# Antibody recognition of a SAM domain

The target is a SAM domain-containing protein from Eumetazoa, and the sequence used here may represent just one domain of it. The site is a largely helical surface that mixes small and nonpolar side chains with a few charged and polar ones. The binder is an antibody Fv, numbered sequentially along each chain. Nothing here has been measured: every structure and outcome is a prediction.

Target sequence: MASSGSDMSFWIGFFKEAGIPAGDAANYAVTFSDNRITRSMLLDLNKEYLNDMGITILGDVIAILKHSKTVFNQVPE

Starting Fv: VH: EVQLLESGGDLIQPGGSLRLSCAASGVTLSNDALSWVRQAPGKGLEWVSIIITADYIYYADSVKGRFTISRDNSKNTLYLQMHSLRAEDTAVYYCAREPSSSQEGVWGKGTTVTVSS VL: DIVMTQSPSFLSASVGDRVTITCRASQGTNYYLAWYQQKPGKAPKLLIQATSTLQSGVPSRFSGSGSGTEFTLTISSLQPEDFATYYCQQDSSNSITFGQGTKVEIK

In the starting model, heavy-chain CDR-H2 lies against target Ser9, Ile12, Gly13, Ala22 and Ala26, while CDR-H1 touches Ala22 and Val30. Serines in CDR-H3 hydrogen-bond to target Asp24 and Asn27, and the light chain covers Lys16 and the loop around Pro21. Each variant carries one substitution and is compared with the reference, the best design up to that point.

## Glutamine in place of heavy-chain Tyr56

With glutamine in place of Tyr56, the predicted association with the target deteriorates sharply. The tyrosine, in CDR-H2, rests against target Ser9, Ile12 and Gly13, whereas the variant cannot be placed on the target with confidence. Glycine leaves an open patch on a helix that a flat ring can cover, and a flexible amide is probably a poor replacement.

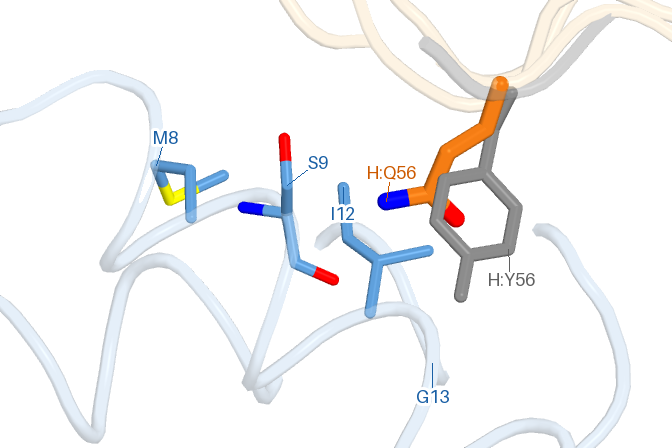
Heavy-chain Tyr56 (gray) and its glutamine replacement (orange) beside target Met8, Ser9, Ile12 and Gly13 (blue), with the variant overlaid on the earlier pose. Each close-up shows one of several predicted models, with close polar atoms joined by dashes; some don't hold up in repeat predictions, and the text doesn't count them.

## Glutamate in place of light-chain Asp91

Following this substitution in CDR-L3, the target is expected to be bound better than by the reference. Aspartate forms a salt bridge with target Lys16, touches Pro21 and hydrogen-bonds to the backbone of Ala22. Glutamate keeps all of these and also rests against Ala22, although light-chain Asn30 no longer lies against target Gly19. The extra methylene may let the carboxylate reach its partners more comfortably. This variant becomes the reference.

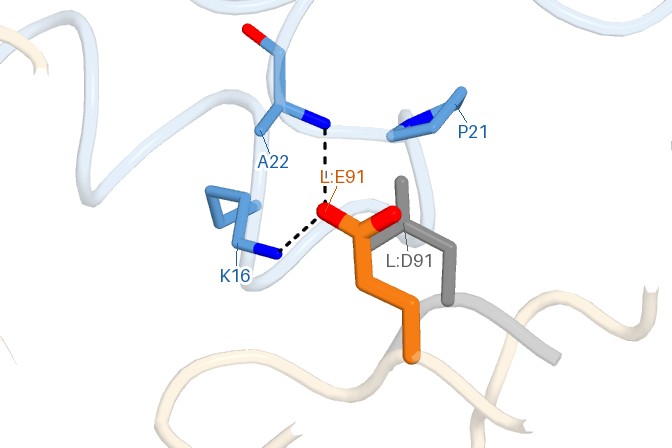
Glutamate in place of light-chain Asp91, with target Lys16, Pro21 and Ala22.

## Glycine in place of heavy-chain Ser101

Computationally, the Fv carrying glycine here binds less favorably than the reference. Ser101, in CDR-H3, hydrogen-bonds to target Asp24 through both backbone and side chain, and glycine keeps only the backbone bond. Heavy-chain Ser100 also loses its bond to target Asn27, while heavy-chain Asp55 gains one to target Ser9. The missing hydroxyl, a good donor to a carboxylate, is a likely cause, perhaps along with a looser loop.

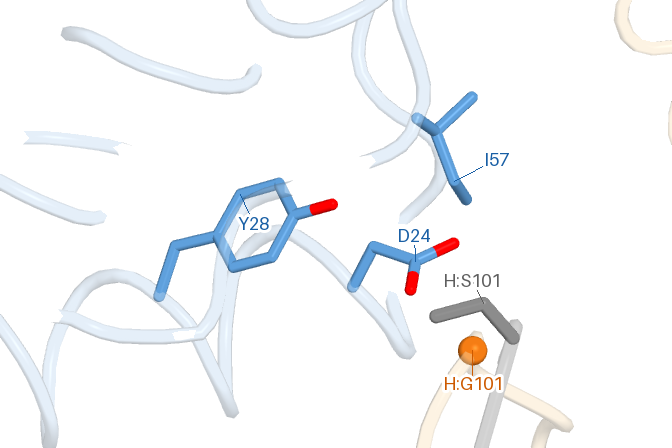
Glycine in place of heavy-chain Ser101, with target Asp24, Tyr28 and Ile57.

## Alanine in place of light-chain Glu91

With alanine at this position, the modelled association seems to weaken greatly. No reliable arrangement of the complex emerges. A methyl group can supply neither the salt bridge to target Lys16 nor the hydrogen bond to the Ala22 backbone, which suggests that the carboxylate helps anchor the light chain.

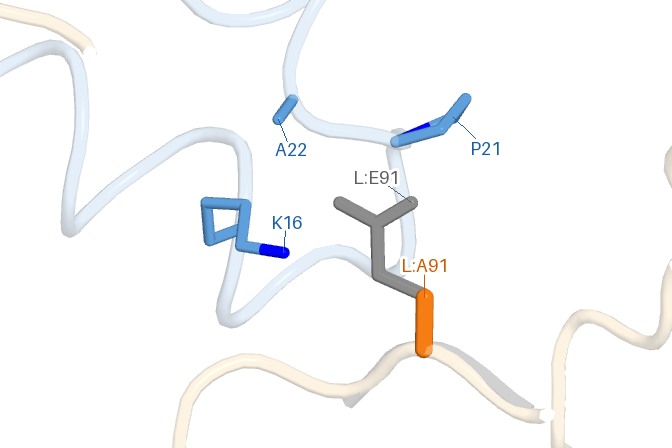
Alanine in place of light-chain Glu91, overlaid on the earlier pose, with target Lys16, Pro21 and Ala22.

## Proline in place of heavy-chain Asp55

After this CDR-H2 substitution, the target is predicted to be held less well than by the reference. Aspartate only grazes target Gly5 and Ser9, and proline grazes Ser9 alone. Heavy-chain Thr53 gains contact with target Ile12, and heavy-chain Tyr56 gains contact with Ser9, including a hydrogen bond to its backbone. Light-chain Ser93 loses touch with target Lys16. These shifts do not readily explain the result, but proline may constrain the loop unfavorably.

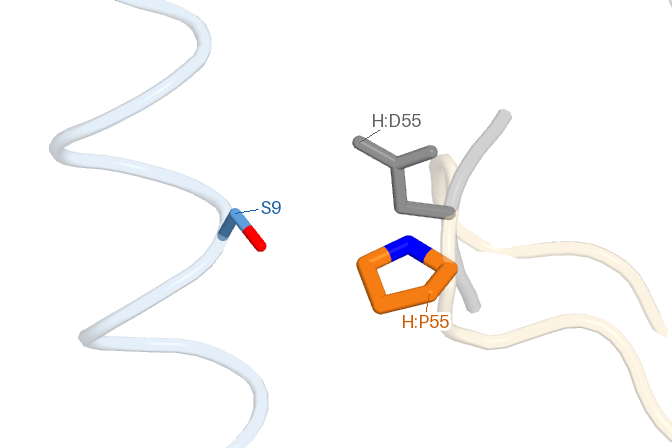
Proline in place of heavy-chain Asp55 near target Ser9, with the earlier binder overlaid on the new pose.

## Arginine in place of light-chain Ser92

In the computation, the arginine variant compares unfavorably with the reference. The backbone of Ser92, in CDR-L3, hydrogen-bonds to target Lys16, but arginine finds no lasting partner on the target. Light-chain Ser93 takes over the backbone bond while losing its own packing against Lys16. A long cationic side chain may unsettle a loop that has to receive a lysine.

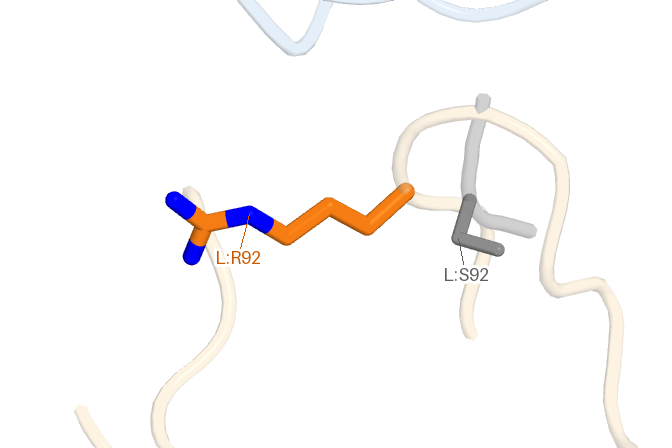
Arginine in place of light-chain Ser92, with no target residue near enough to be drawn.

## Leucine in place of heavy-chain Thr53

With leucine in place of Thr53, the predicted association improves greatly. Threonine, in CDR-H2, merely brushes target Met8, Ser9 and Ile12. Leucine settles against Met8, Ile12, Ala26 and Val30, a nonpolar patch spanning two helices. Heavy-chain Tyr58 now also lies against target Lys16 and hydrogen-bonds to it, while heavy-chain Ser100 gives up its bond to target Asn27. Burial of the patch probably accounts for much of the gain. This variant, which retains light-chain Glu91, becomes the reference.

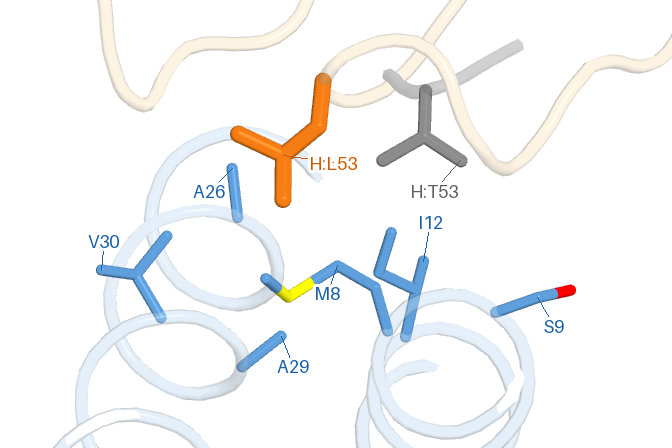
Leucine in place of heavy-chain Thr53, with target Met8, Ser9, Ile12, Ala26, Ala29 and Val30.

## Tyrosine in place of heavy-chain Asn31

Following this change in CDR-H1, the target is expected to be bound less well than by the reference. Asparagine and tyrosine both rest against target Val30, so the larger ring finds no new partner. The contacts leave the decline unexplained.

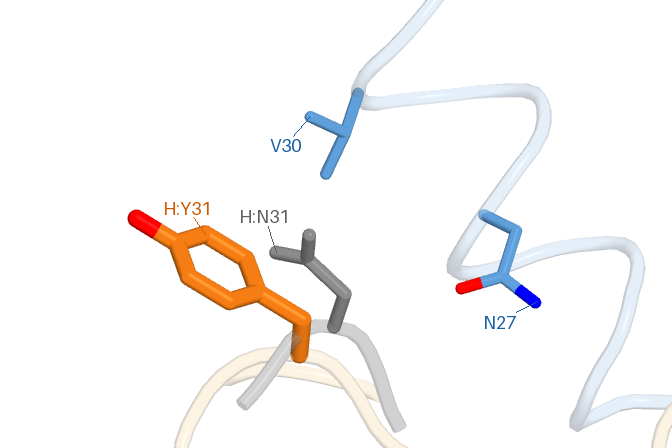
Tyrosine in place of heavy-chain Asn31, with target Asn27 and Val30.

## Proline in place of heavy-chain Asp55, alongside Leu53

Computationally, proline in this new setting binds far less favorably than the reference. Asp55 now lies against target Met8, and proline touches both Met8 and Ser9. Heavy-chain Ser100 regains its bond to target Asn27, but heavy-chain Tyr58 loses both its packing and its hydrogen bond with target Lys16. A change in the shape of CDR-H2 could account for this loss further along the loop.

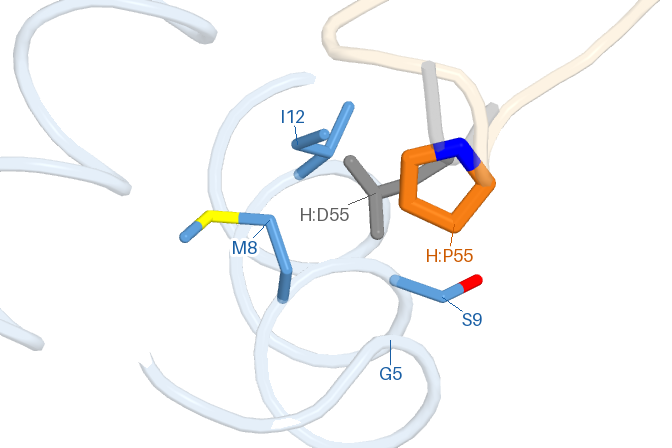
Proline in place of heavy-chain Asp55, with target Gly5, Met8, Ser9 and Ile12.

## Isoleucine in place of heavy-chain Leu53

With isoleucine here, the modelled association deteriorates markedly. The isomer keeps target Met8 and Ile12 and adds Ser9, but no longer reaches Ala26 or Val30. In the heavy chain, Ile52 loses contact with target Ala22, Tyr56 with target Gly13, and Tyr58 loses its bond to target Lys16, although Ser100 regains its bond to target Asn27. Like threonine, isoleucine branches at the β-carbon. Leucine branches one carbon further out, which seems to be what lets it span both helices.

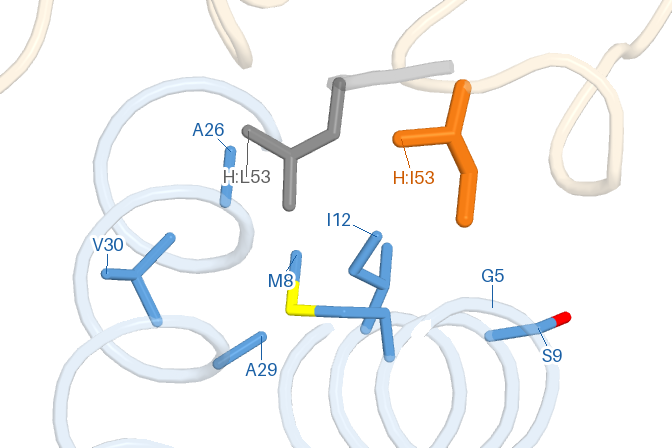
Isoleucine in place of heavy-chain Leu53, with target Gly5, Met8, Ser9, Ile12, Ala26, Ala29 and Val30.

## Phenylalanine in place of heavy-chain Ile52

After this substitution, the target is predicted to be bound far worse than by the reference. Ile52, in CDR-H2, sits among target Ile12, Lys16, Ala22 and Ala26, and with phenylalanine the binding geometry becomes uncertain. The space probably does not suit the shape of a rigid ring.

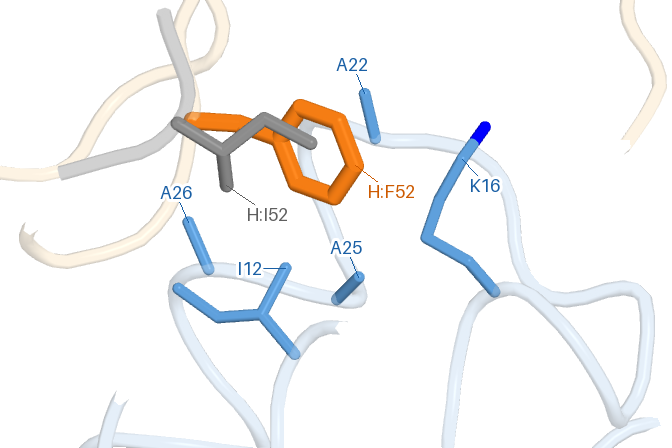
Phenylalanine in place of heavy-chain Ile52, overlaid on the earlier pose, with target Ile12, Lys16, Ala22, Ala25 and Ala26.

## Tyrosine in place of light-chain Glu91

The computed binding of this variant falls far short of the reference. Tyrosine still touches target Pro21 but lacks the salt bridge to Lys16 and the hydrogen bond to the Ala22 backbone. Heavy-chain Tyr58 and light-chain Ser92 also lose their bonds to target Lys16, as heavy-chain Ser102 does to target Asn27. Since both alanine and tyrosine fare badly, the requirement appears to be a carboxylate, for which bulk is no substitute.

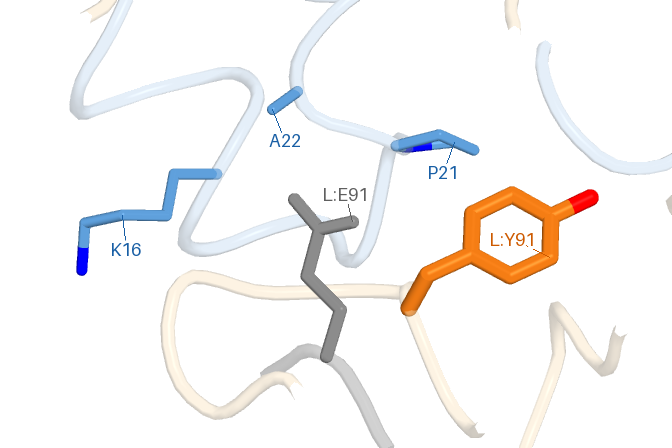
Tyrosine in place of light-chain Glu91, with target Lys16, Pro21 and Ala22.

## Glycine in place of heavy-chain Asp55

With glycine at this position, the predicted association weakens greatly. The contact with target Met8 disappears, leaving only a faint touch on Ser9, and heavy-chain Ser102 loses its bond to target Asn27. Both rigid proline and flexible glycine do worse than aspartate, so it may help shape CDR-H2 more than its modest contacts suggest.

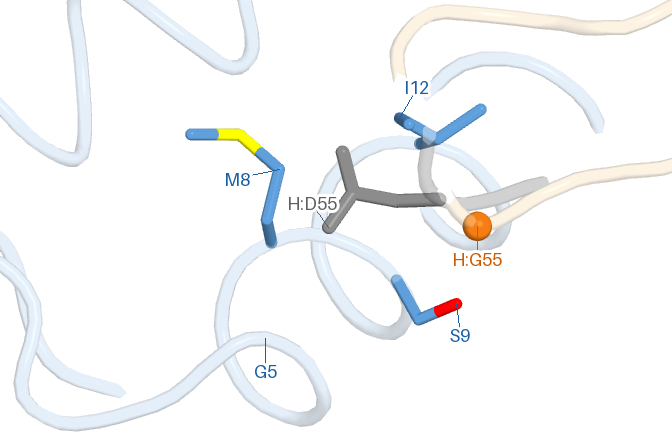
Glycine in place of heavy-chain Asp55, with target Gly5, Met8, Ser9 and Ile12.

## Leucine in place of heavy-chain Ile52

Following this exchange, the target is expected to be bound much less well than by the reference. The model gives no dependable placement for the variant, whereas isoleucine fits against target Ile12, Lys16, Ala22 and Ala26. Leucine has essentially the same volume, so this result and that for phenylalanine together point to a need for isoleucine's β-branched shape.

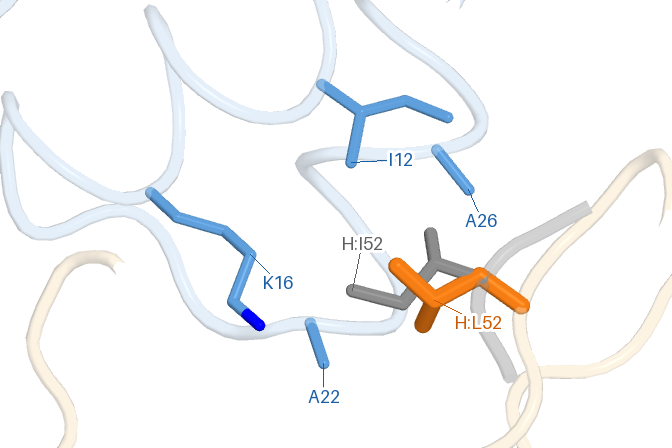
Leucine in place of heavy-chain Ile52, with target Ile12, Lys16, Ala22 and Ala26.

## Tyrosine in place of light-chain Ser93

Computationally, the Fv carrying tyrosine here binds about as well as the reference. Serine, in CDR-L3, touches target Glu17, and tyrosine lies against both Lys16 and Glu17. Covering these flexible, charged side chains apparently brings little net benefit, and the reference keeps its serine.

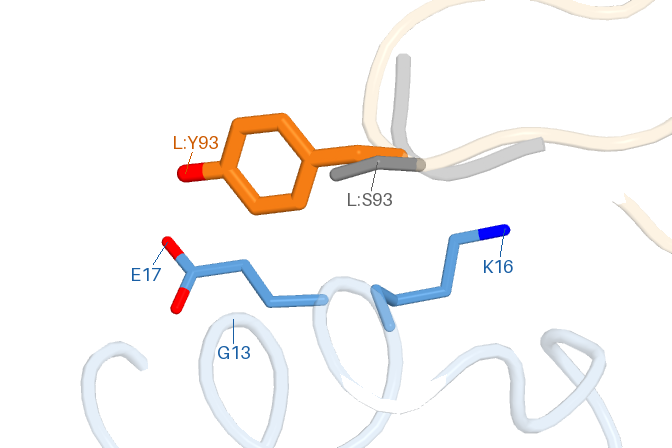
Tyrosine in place of light-chain Ser93, with target Gly13, Lys16 and Glu17.

## Proline in place of heavy-chain Ser100

With proline in this CDR-H3 position, the modelled association seems to deteriorate. Serine rests against target Gly23 and Asp24, whereas proline meets Asn27 instead. Heavy-chain Glu98 gains contact with target Ala22 and Gly23, including a bond to the Ala22 backbone, but heavy-chain Ser102 loses its bond to target Asn27. Proline probably rearranges the loop at a cost that the new contacts do not repay.

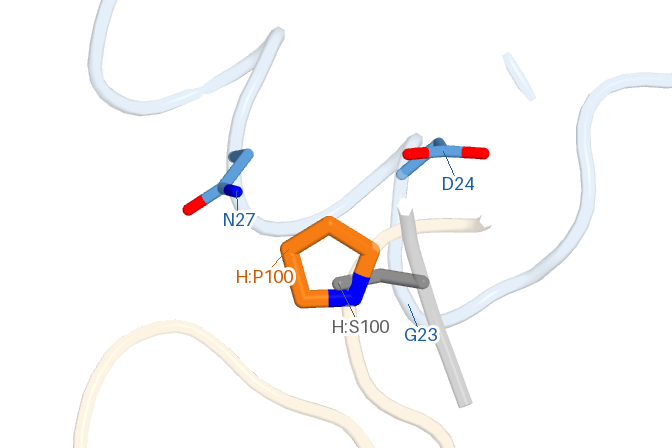
Proline in place of heavy-chain Ser100, with target Gly23, Asp24 and Asn27.

## The resulting design

The best design overall carries glutamate in place of light-chain Asp91 and leucine in place of heavy-chain Thr53. It is predicted to bind far better than the starting Fv, and its interface is modelled with confidence.

Final Fv: VH: EVQLLESGGDLIQPGGSLRLSCAASGVTLSNDALSWVRQAPGKGLEWVSIIILADYIYYADSVKGRFTISRDNSKNTLYLQMHSLRAEDTAVYYCAREPSSSQEGVWGKGTTVTVSS VL: DIVMTQSPSFLSASVGDRVTITCRASQGTNYYLAWYQQKPGKAPKLLIQATSTLQSGVPSRFSGSGSGTEFTLTISSLQPEDFATYYCQQESSNSITFGQGTKVEIK

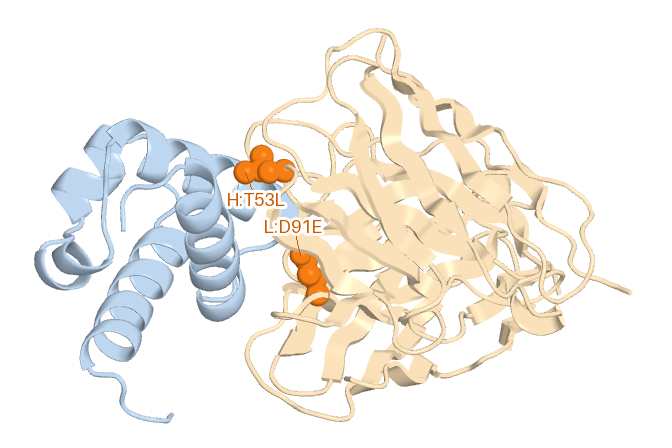
The whole final complex, with the target pale blue, the binder pale orange and the side chains that differ from the start as orange spheres.

## What this target wants from a binder

The predictions favor a closely fitted, nonpolar CDR-H2. Heavy-chain position 53 is best served by leucine, spanning target Met8, Ile12, Ala26 and Val30, and position 52 by isoleucine, between target Ile12, Lys16, Ala22 and Ala26. Swapping either for the other isomer is heavily penalized. Heavy-chain Tyr56 supplies a ring over target Ile12 and Gly13.

Among the polar contacts, the predictions favor a carboxylate at light-chain position 91, preferably glutamate, paired with target Lys16 and the Ala22 backbone. Heavy-chain Tyr58 and the backbone of light-chain Ser92 engage the same lysine. The heavy-chain serines at 100 to 102 suit the target's Gly23, Asp24 and Asn27.

The models discourage proline or glycine at heavy-chain 55, proline at heavy-chain 100 and glycine at heavy-chain 101. Larger side chains bring no predicted gain at light-chain 93 and a loss at light-chain 92 and heavy-chain 31 and 52. On this surface, matching shape and charge appears to matter more than adding bulk.